Designing a minibinder against bacterial gluconokinase

A lysine at the end of a glycine-rich loop, an arrangement that kinases commonly use to hold phosphate groups, marks this site on bacterial gluconokinase, the target. The binder is a three-helix protein of 68 residues. Nothing here is measured in an assay: a model predicts every structure and every effect on binding.

Target sequence: MAETSPPVVVVMGVAGVGKSTVAQTLAQRLGAPCAEGDDFHPDANIAKMSAGIPLDDSDRWPWLQRIAEWMSERGREGSGGVVTCSALKRSYRDVLRAGYPAAFFVHLSGDRALIGDRMSHRAGHFMPTSLLDSQFEILEPLQPDEKGVVLDVGIGPEELVAEALRQLGA

Starting binder: SEEDEDAEKFNAALEQGNMETAKKYVEFLKSEYERVKDEDSEEMRTALYFYEKFRKKYEKYERYAKQQ

Backbone model:
Amino acid sequence: MAETSPPVVVVMGVAGVGKSTVAQTLAQRLGAPCAEGDDFHPDANIAKMSAGIPLDDSDRWPWLQRIAEWMSERGREGSGGVVTCSALKRSYRDVLRAGYPAAFFVHLSGDRALIGDRMSHRAGHFMPTSLLDSQFEILEPLQPDEKGVVLDVGIGPEELVAEALRQLGA
Amino acid sequence: SEEDEDAEKFNAALEQGNMETAKKYVEFLKSEYERVKDEDSEEMRTALYFYEKFRKKYEKYERYAKQQ
Repeated sequence: MAETSPPVVVVMGVAGVGKSTVAQTLAQRLGAPCAEGDDFHPDANIAKMSAGIPLDDSDRWPWLQRIAEWMSERGREGSGGVVTCSALKRSYRDVLRAGYPAAFFVHLSGDRALIGDRMSHRAGHFMPTSLLDSQFEILEPLQPDEKGVVLDVGIGPEELVAEALRQLGA
Repeated sequence: SEEDEDAEKFNAALEQGNMETAKKYVEFLKSEYERVKDEDSEEMRTALYFYEKFRKKYEKYERYAKQQ
């Protein structure tokens, strides 16, 4: 019978993998709203970051909750949705799933060297290499019991979207 | 796009409290827009969009920094 609910998708991965490109194109193909998770930080996080203080996990829970609320609303209104979020730890993904249990995670994955080359390609080395290293150290790849797919960014953005769509339709 | 990858780097820098790096991304996108600003082209429209997006977000964060 019908697979009738439009999907709610989280596009995840370390900084520099191209989450926004994939998310925007995927949302267009699905006819669904698209949002950037990095736009959901509460004022307290903005104050902390602007003061030069890195966020810790206690700062992330309210931010992840706001993303989860967006996902829940998309499910409730029946539009589906695509949102970007690094979502590097399973515990972060668990917060998102609490808002929408059927969330589908598209994990854009690539090795450190490939992503490092892309990050430095266009604008030199503005980003400290220690930031990328720390993201790979905390990354817990999407696990087999989590609804979603891991896609290798080496196949290119068109192929990434095509494969995500195929996995969603399967 | 490369601009979306820059946005990810900009936001990761903000998350680390690294306003200096975030500012460098805004200045880079400003220079990219200024290179093409007199063209009636998709390249100009894309450059303007990303420069304005990063600039507005950076200025919001800068206001919080000044209040501290």

Every mutation is in the binder. Each trial is built on the running best, initially the starting binder, and compared with it. Mutations carry forward only when a trial improves on it.

Trial 1. Would K9Y with G17M make the binder better? Prediction: probably not; it looks far worse. Binder Lys9, in helix 1, hydrogen-bonds to the backbone of target Arg118 and Met119, while Gly17, in the following loop, grazes target Met49 and Gly52 through Pro54. The variant cannot be placed reliably on the target, so no new contacts show which mutation is responsible.

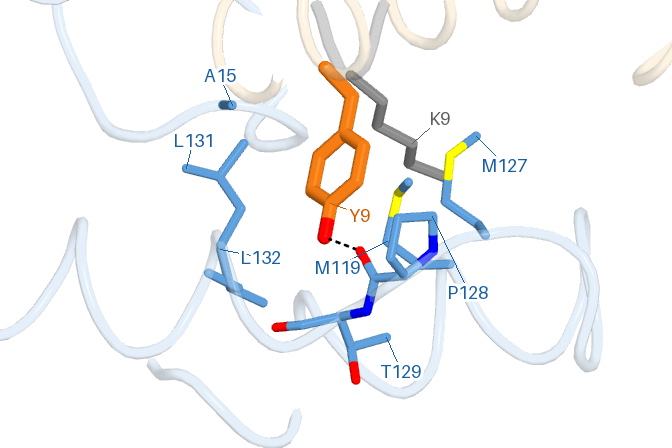
K9Y is shown with the old side chain in gray, the new one in orange, and target residues including Met119, Met127 and Leu131 in blue. Throughout, dashed lines are the polar contacts of just the one model drawn; the text goes by what most predictions agree on, which may be fewer bonds.

Trial 2. Does Y25W favor or disfavor binding to the target? Prediction: it does neither. Binder Tyr25, in helix 2, rests against target Phe126. Tryptophan keeps that contact and also reaches target Ala123, which suggests that either aromatic ring serves here and the extra surface adds little.

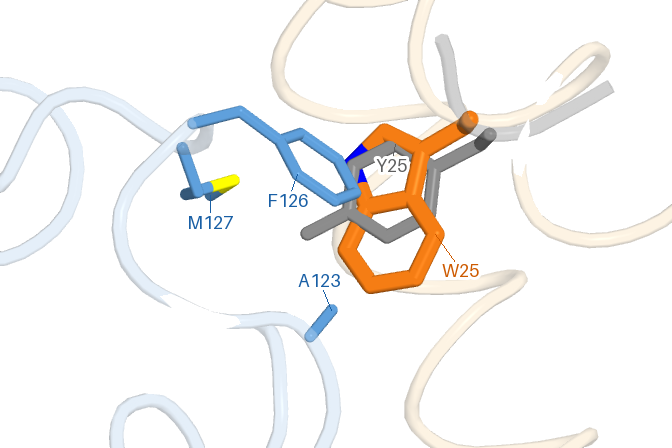
Y25W is shown with target Ala123, Phe126 and Met127.

Trial 3. What do E2W and Q16L do to the strength of the complex? Prediction: nothing notable. At the start of helix 1, tryptophan still lies against target Arg122 but gives up the salt bridge made by binder Glu2. At the other end, leucine meets target Leu131 as binder Gln16 does. Both mutations may be tolerated, or their effects may cancel.

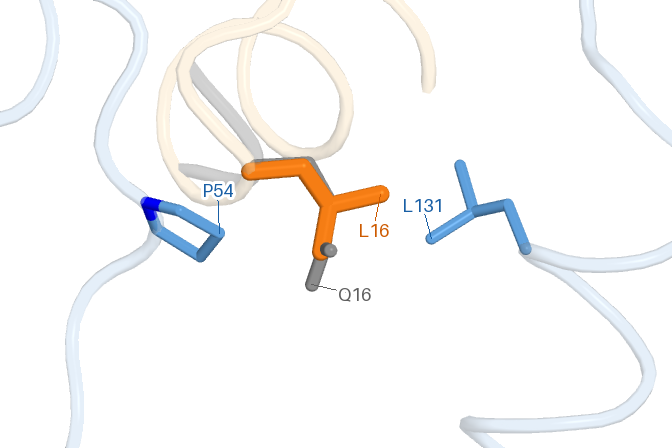
Q16L is shown with target Pro54 and Leu131.

Trial 4. Should we expect E5D with K9Y to boost binding? Prediction: no, expect about the same. Shortening binder Glu5 exchanges a salt bridge with target Arg118 for hydrogen bonds to target Ser20 and Thr21. Binder Tyr9 loses the lysine's hydrogen bonds but spreads across target Ala15, Gly16, Met119, Ala123 and Met127. Since tyrosine can fit here, G17M becomes the likelier source of trouble in trial 1.

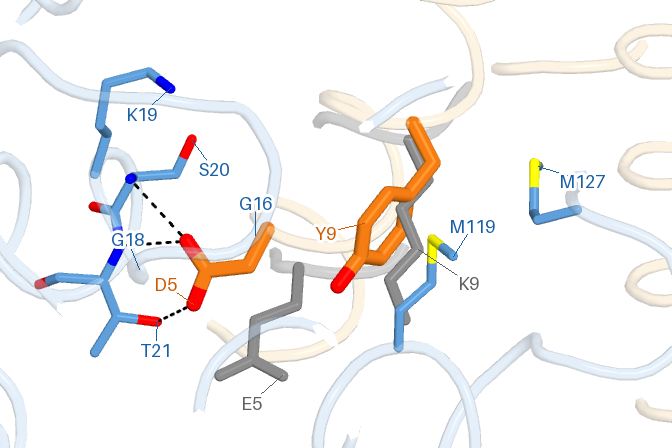
K9Y and E5D are shown with target Gly16, Ser20, Thr21, Met119 and Met127.

Trial 5. How does N18T look for binding? Prediction: very poor; binding deteriorates sharply. Binder Asn18 sits in the loop between helices 1 and 2 and only brushes target Pro128, and the variant has no dependable position on the target. Contacts do not explain this. Asparagine can adopt turn shapes that branched threonine resists, so the loop itself may suffer.

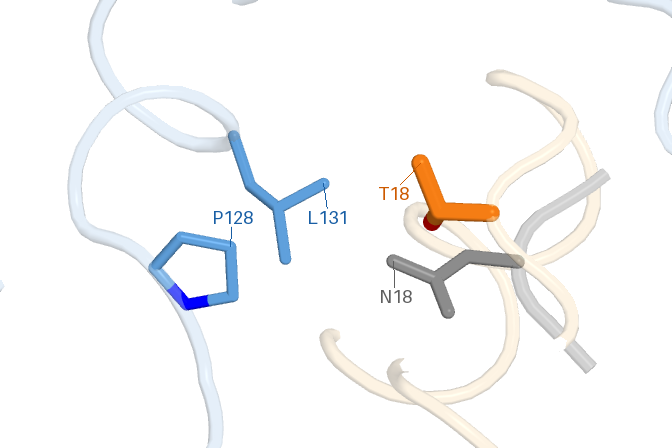
N18T is shown with target Pro128 and Leu131.

Trial 6. Would E3Y with E15A make the binder better? Prediction: probably not; it looks worse. Binder Glu15, late in helix 1, forms a salt bridge with target Arg60 and a backbone hydrogen bond with target Leu55. Alanine loses both. That loss plausibly outweighs removing a negative charge near target Asp38 and bringing binder Tyr3 against target Arg122, though neither mutation is tested alone.

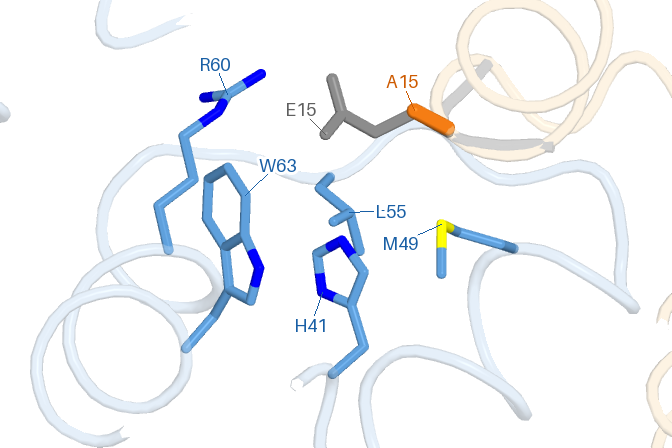
E15A is shown with target Met49, Leu55 and Arg60.

Trial 7. Do E2P and K9Y together favor or disfavor binding? Prediction: they favor it, and this becomes the running best. In place of the lysine's hydrogen bonds, binder Tyr9 covers a largely nonpolar patch of target Ala15, Gly16, Met119, Met127 and Leu131, a good setting for an aromatic ring. Binder Pro2 stays against target Arg122 without the salt bridge, and proline often suits the beginning of a helix. The credit belongs to the pair, especially as K9Y brings no gain alongside E5D.

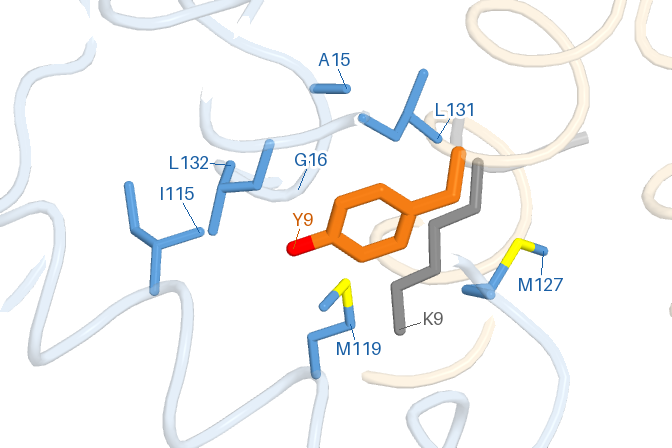
K9Y is shown with target Ala15, Gly16, Met119, Met127 and Leu131.

Trial 8. What do N11M and K60M do to the strength of the complex? Prediction: they weaken it. Binder Asn11, midway along helix 1, hydrogen-bonds to target Asp38, whereas methionine merely rests against it. The salt bridge from binder Glu15 to target Arg60 also goes. Binder position 60, in helix 3, hardly reaches target Ile46 either way, so N11M is the likelier cause.

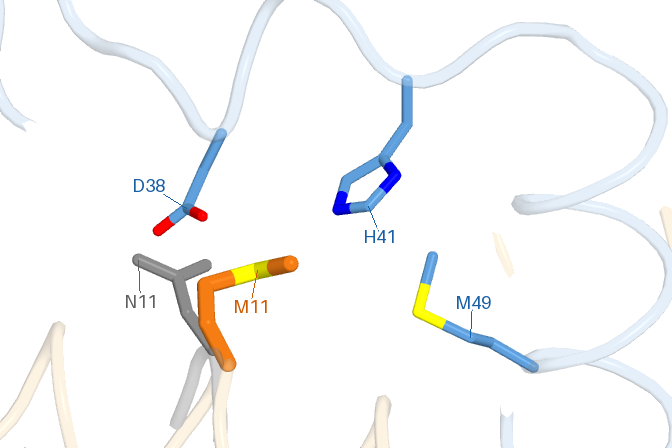
N11M is shown with target Asp38, His41 and Met49.

Trial 9. Should we expect E8M to boost binding? Prediction: no, expect a decline. Binder Glu8 reaches from helix 1 into the glycine-rich loop, hydrogen-bonding to the target backbone from Gly16 through Ser20 and pairing with the charge of target Lys19. Its carboxylate appears to stand in for a phosphate. Methionine still touches target Ala15 and Lys19 but makes none of those polar bonds.

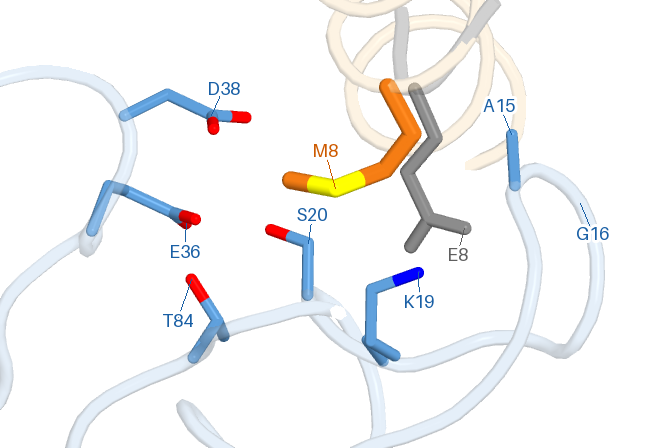
E8M is shown with target Ala15, Gly16, Lys19 and Ser20.

Trial 10. How does G17E look for binding? Prediction: very poor, with a large loss. Binder Gly17 skims target Met49, Gly52, Ile53 and Pro54, and with glutamate there no convincing arrangement of the complex emerges. Both variants that replace this glycine behave alike, suggesting that the loop needs its backbone freedom or has no room for a long side chain.

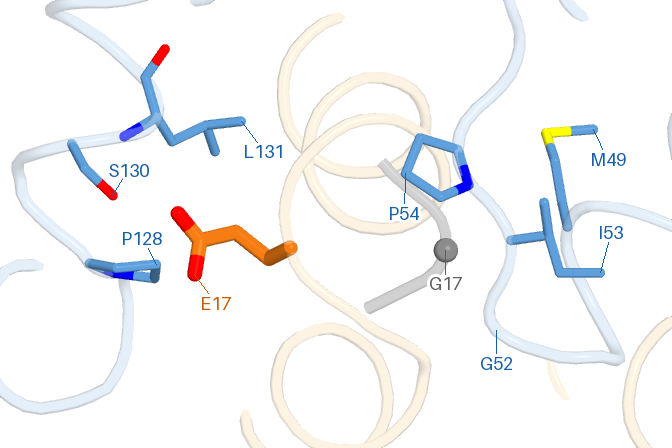
G17E, laid onto the earlier design's pose, is shown with target Met49, Gly52, Ile53 and Pro54.

Trial 11. Would A12H make the binder better? Prediction: probably not; it looks worse. Binder Ala12, in helix 1, sits against target Leu131. Histidine adds hydrogen bonds to that residue's backbone and to target Ser134 and Gln135, but binder Gln16, one turn along, loses its hold on target Leu131 and Ser134. The larger side chain may crowd its neighbor, so new hydrogen bonds need not mean a net gain.

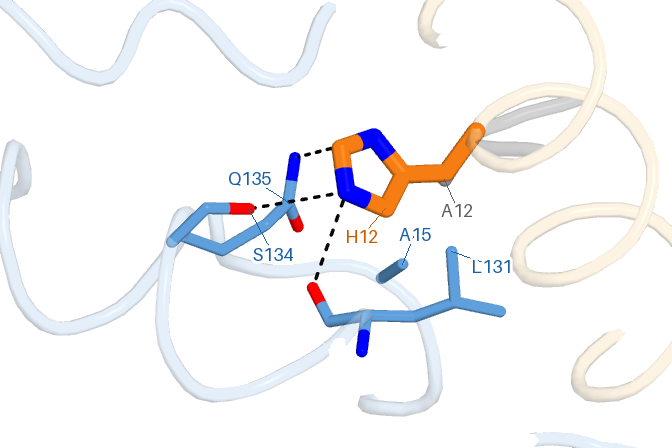
A12H is shown with target Leu131, Ser134 and Gln135.

Trial 12. Does F28Q favor or disfavor binding? Prediction: it favors binding, and joins E2P and K9Y in the running best. Binder Phe28, in helix 2, leans on target Phe126, while glutamine only skirts target Ala123, Gly124 and His125. These local contacts do not explain the gain. A polar residue may suit this edge, or helix 1 may settle differently: binder Pro2 gains a backbone hydrogen bond to target Arg122, and binder Asp4 replaces Glu8 in bonding to the backbone of target Ser20.

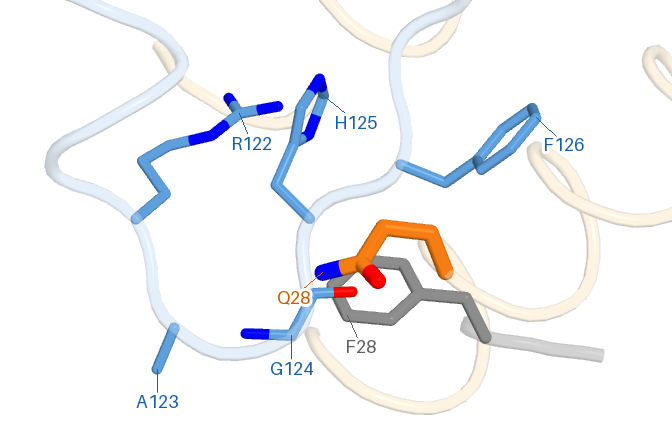
F28Q is shown with target Ala123, Gly124, His125 and Phe126.

Trial 13. What does D4H do to the strength of the complex? Prediction: it weakens it greatly. Binder Asp4, early in helix 1, hydrogen-bonds to the backbone of target Ser20 and Thr21 and to the threonine's side chain. Histidine loses these bonds and makes one to target Gln24. A small acid probably suits this spot because it faces the start of a target helix, where free backbone NH groups welcome negative charge.

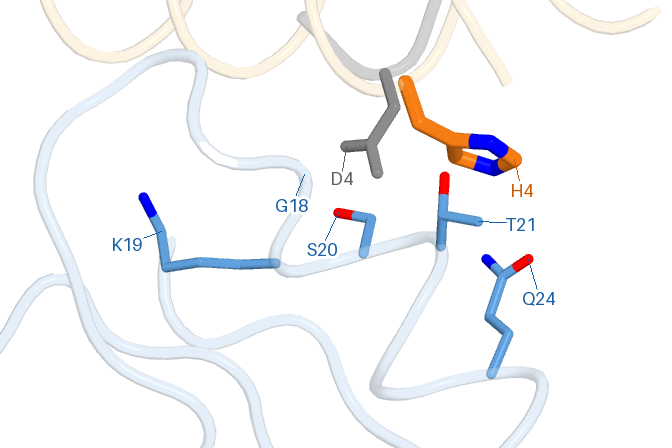
D4H is shown with target Ser20, Thr21 and Gln24.

Trial 14. Should we expect E8R with E32P to boost binding? Prediction: no, expect a steep decline. Binder Arg8 finds salt bridges with target Glu36 and Asp38, but it forfeits the glutamate's bonds to the loop backbone and puts a positive charge beside target Lys19. Binder position 32 loses only a faint contact with target Arg122, although proline may distort helix 2. Both mutations could contribute.

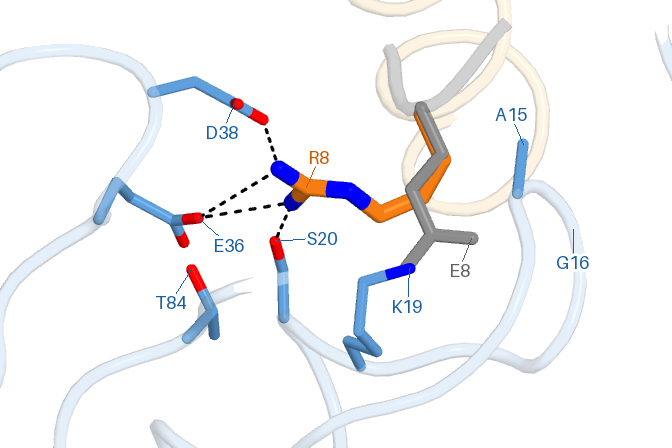
E8R is shown with target Lys19, Ser20, Glu36 and Asp38.

Trial 15. How do Y25F and Y64A look for binding? Prediction: very poor; binding falls markedly. In the running best, binder Tyr25 hydrogen-bonds to the backbone of target Phe126 and touches target Pro128, whereas phenylalanine holds no lasting contact. Binder Tyr64, in helix 3, hydrogen-bonds to target Asp43 and covers target Ile46 and Ala47, all of which alanine gives up. Two patches are lost together, so their shares of the cost are unknown.

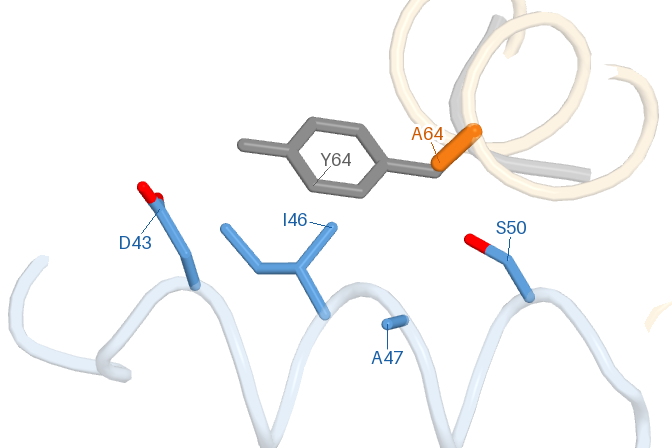
Y64A is shown with target Asp43, Ile46, Ala47 and Ser50.

Trial 16. Would P2L with Y64W make the binder better? Prediction: probably not; it looks far worse. Binder Leu2 still touches target Arg122 but lacks the backbone hydrogen bond seen with proline. Binder Trp64 covers the same target residues as tyrosine without the hydrogen bond to target Asp43. Each mutation keeps its packing and loses a polar contact, and this trial cannot separate them.

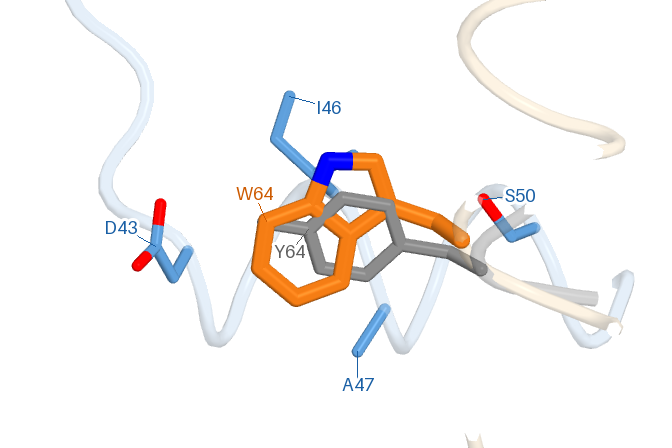
Y64W is shown with target Asp43, Ile46, Ala47 and Ser50.

Trial 17. Does Y64W alone favor or disfavor binding? Prediction: it strongly disfavors it. Tryptophan again lies on target Asp43, Ile46 and Ala47 without the tyrosine's hydrogen bond, and the distant salt bridge from binder Glu15 to target Arg60 disappears. The hydroxyl probably matters, and the larger ring may also shift the binder. This mutation could account for trial 16, leaving the effect of P2L unknown.

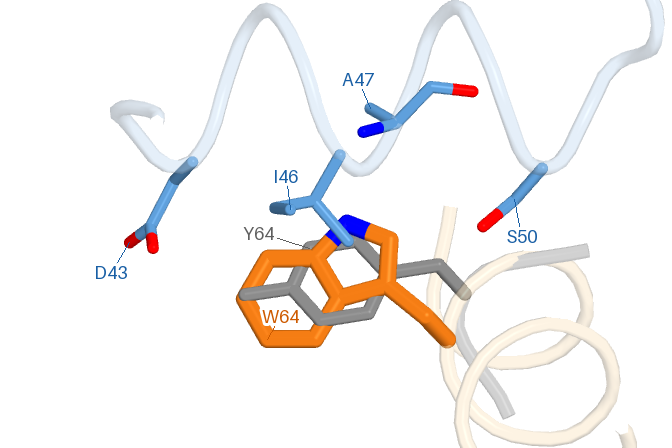
The single mutation Y64W is shown with target Asp43, Ile46 and Ala47.

Trial 18. What do A12W and Y61K do to the strength of the complex? Prediction: they weaken it severely. Binder Trp12 extends beyond alanine's contact with target Leu131 to target Ser134, Gln135 and Ile138. In helix 3, binder Lys61 keeps the tyrosine's contact with target Ile46 but exchanges target Met49 for Ser50. Bulk at position 12 may again be costly, as with histidine, though losing the ring at position 61 could also matter.

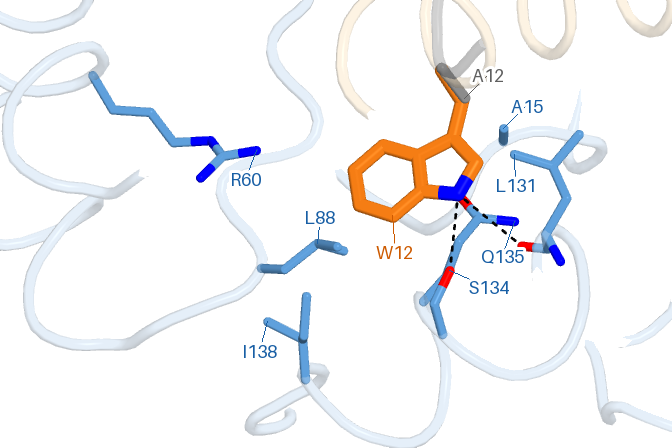
A12W is shown with target Leu131, Ser134, Gln135 and Ile138.

Trial 19. Should we expect Y49K to boost binding? Prediction: no, expect a large decline. Binder Tyr49, in helix 3, scarcely meets target Gln24, and lysine makes no consistent contact, so the direct contacts explain little. Elsewhere, binder Pro2 and Asp4 lose hydrogen bonds while Ser1 and Glu8 gain them. The tyrosine may help hold the binder's own helices in place.

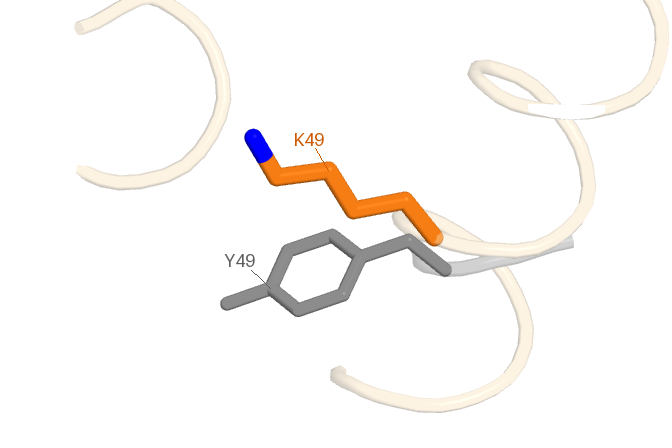
Y49K is shown with the old binder laid onto the new pose and no target residue near enough to draw.

The overall best is the design from trial 12, carrying E2P, K9Y and F28Q. It is predicted to bind far better than the starting binder, and its interface is modelled with confidence.

Final binder: SPEDEDAEYFNAALEQGNMETAKKYVEQLKSEYERVKDEDSEEMRTALYFYEKFRKKYEKYERYAKQQ

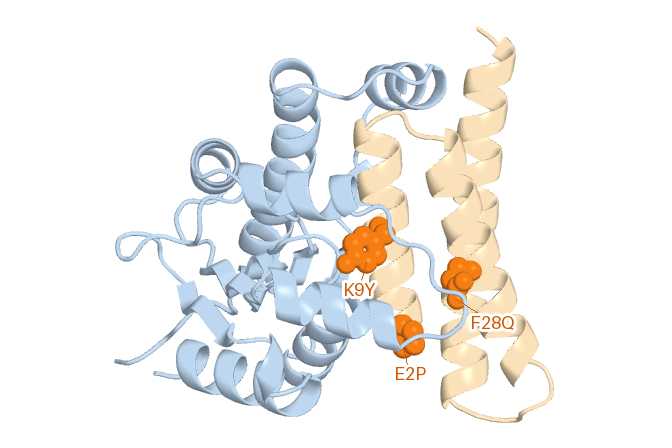
The whole final complex is shown with the target in pale blue, the binder in pale orange, and the side chains changed by E2P, K9Y and F28Q as orange spheres.

What does this target want from a binder? The predictions favor an acidic helix laid along its glycine-rich loop, with binder Glu8 meeting the loop backbone and target Lys19, and binder Asp4 meeting target Ser20 and Thr21. Further along, they favor a hydrogen-bond donor at binder position 11 for target Asp38, a small residue at 12 against target Leu131, and an acid at 15 for target Arg60, although the evidence for 11 and 15 comes from paired mutations. Binder Tyr9, on the nonpolar patch around target Met119, is favored in combination with Pro2.

On the binder's other helices, the predictions favor Tyr64, whose ring and hydroxyl suit target Ile46 and Asp43, and glutamine over phenylalanine at 28. Tyrosine or tryptophan serves at 25 beside target Phe126. They argue against removing the acids at binder positions 4 and 8, adding bulk at 12, or enlarging the ring at 64. They also favor keeping binder Gly17, Asn18 and Tyr49, which hardly touch the target but may preserve the shape that presents the other side chains.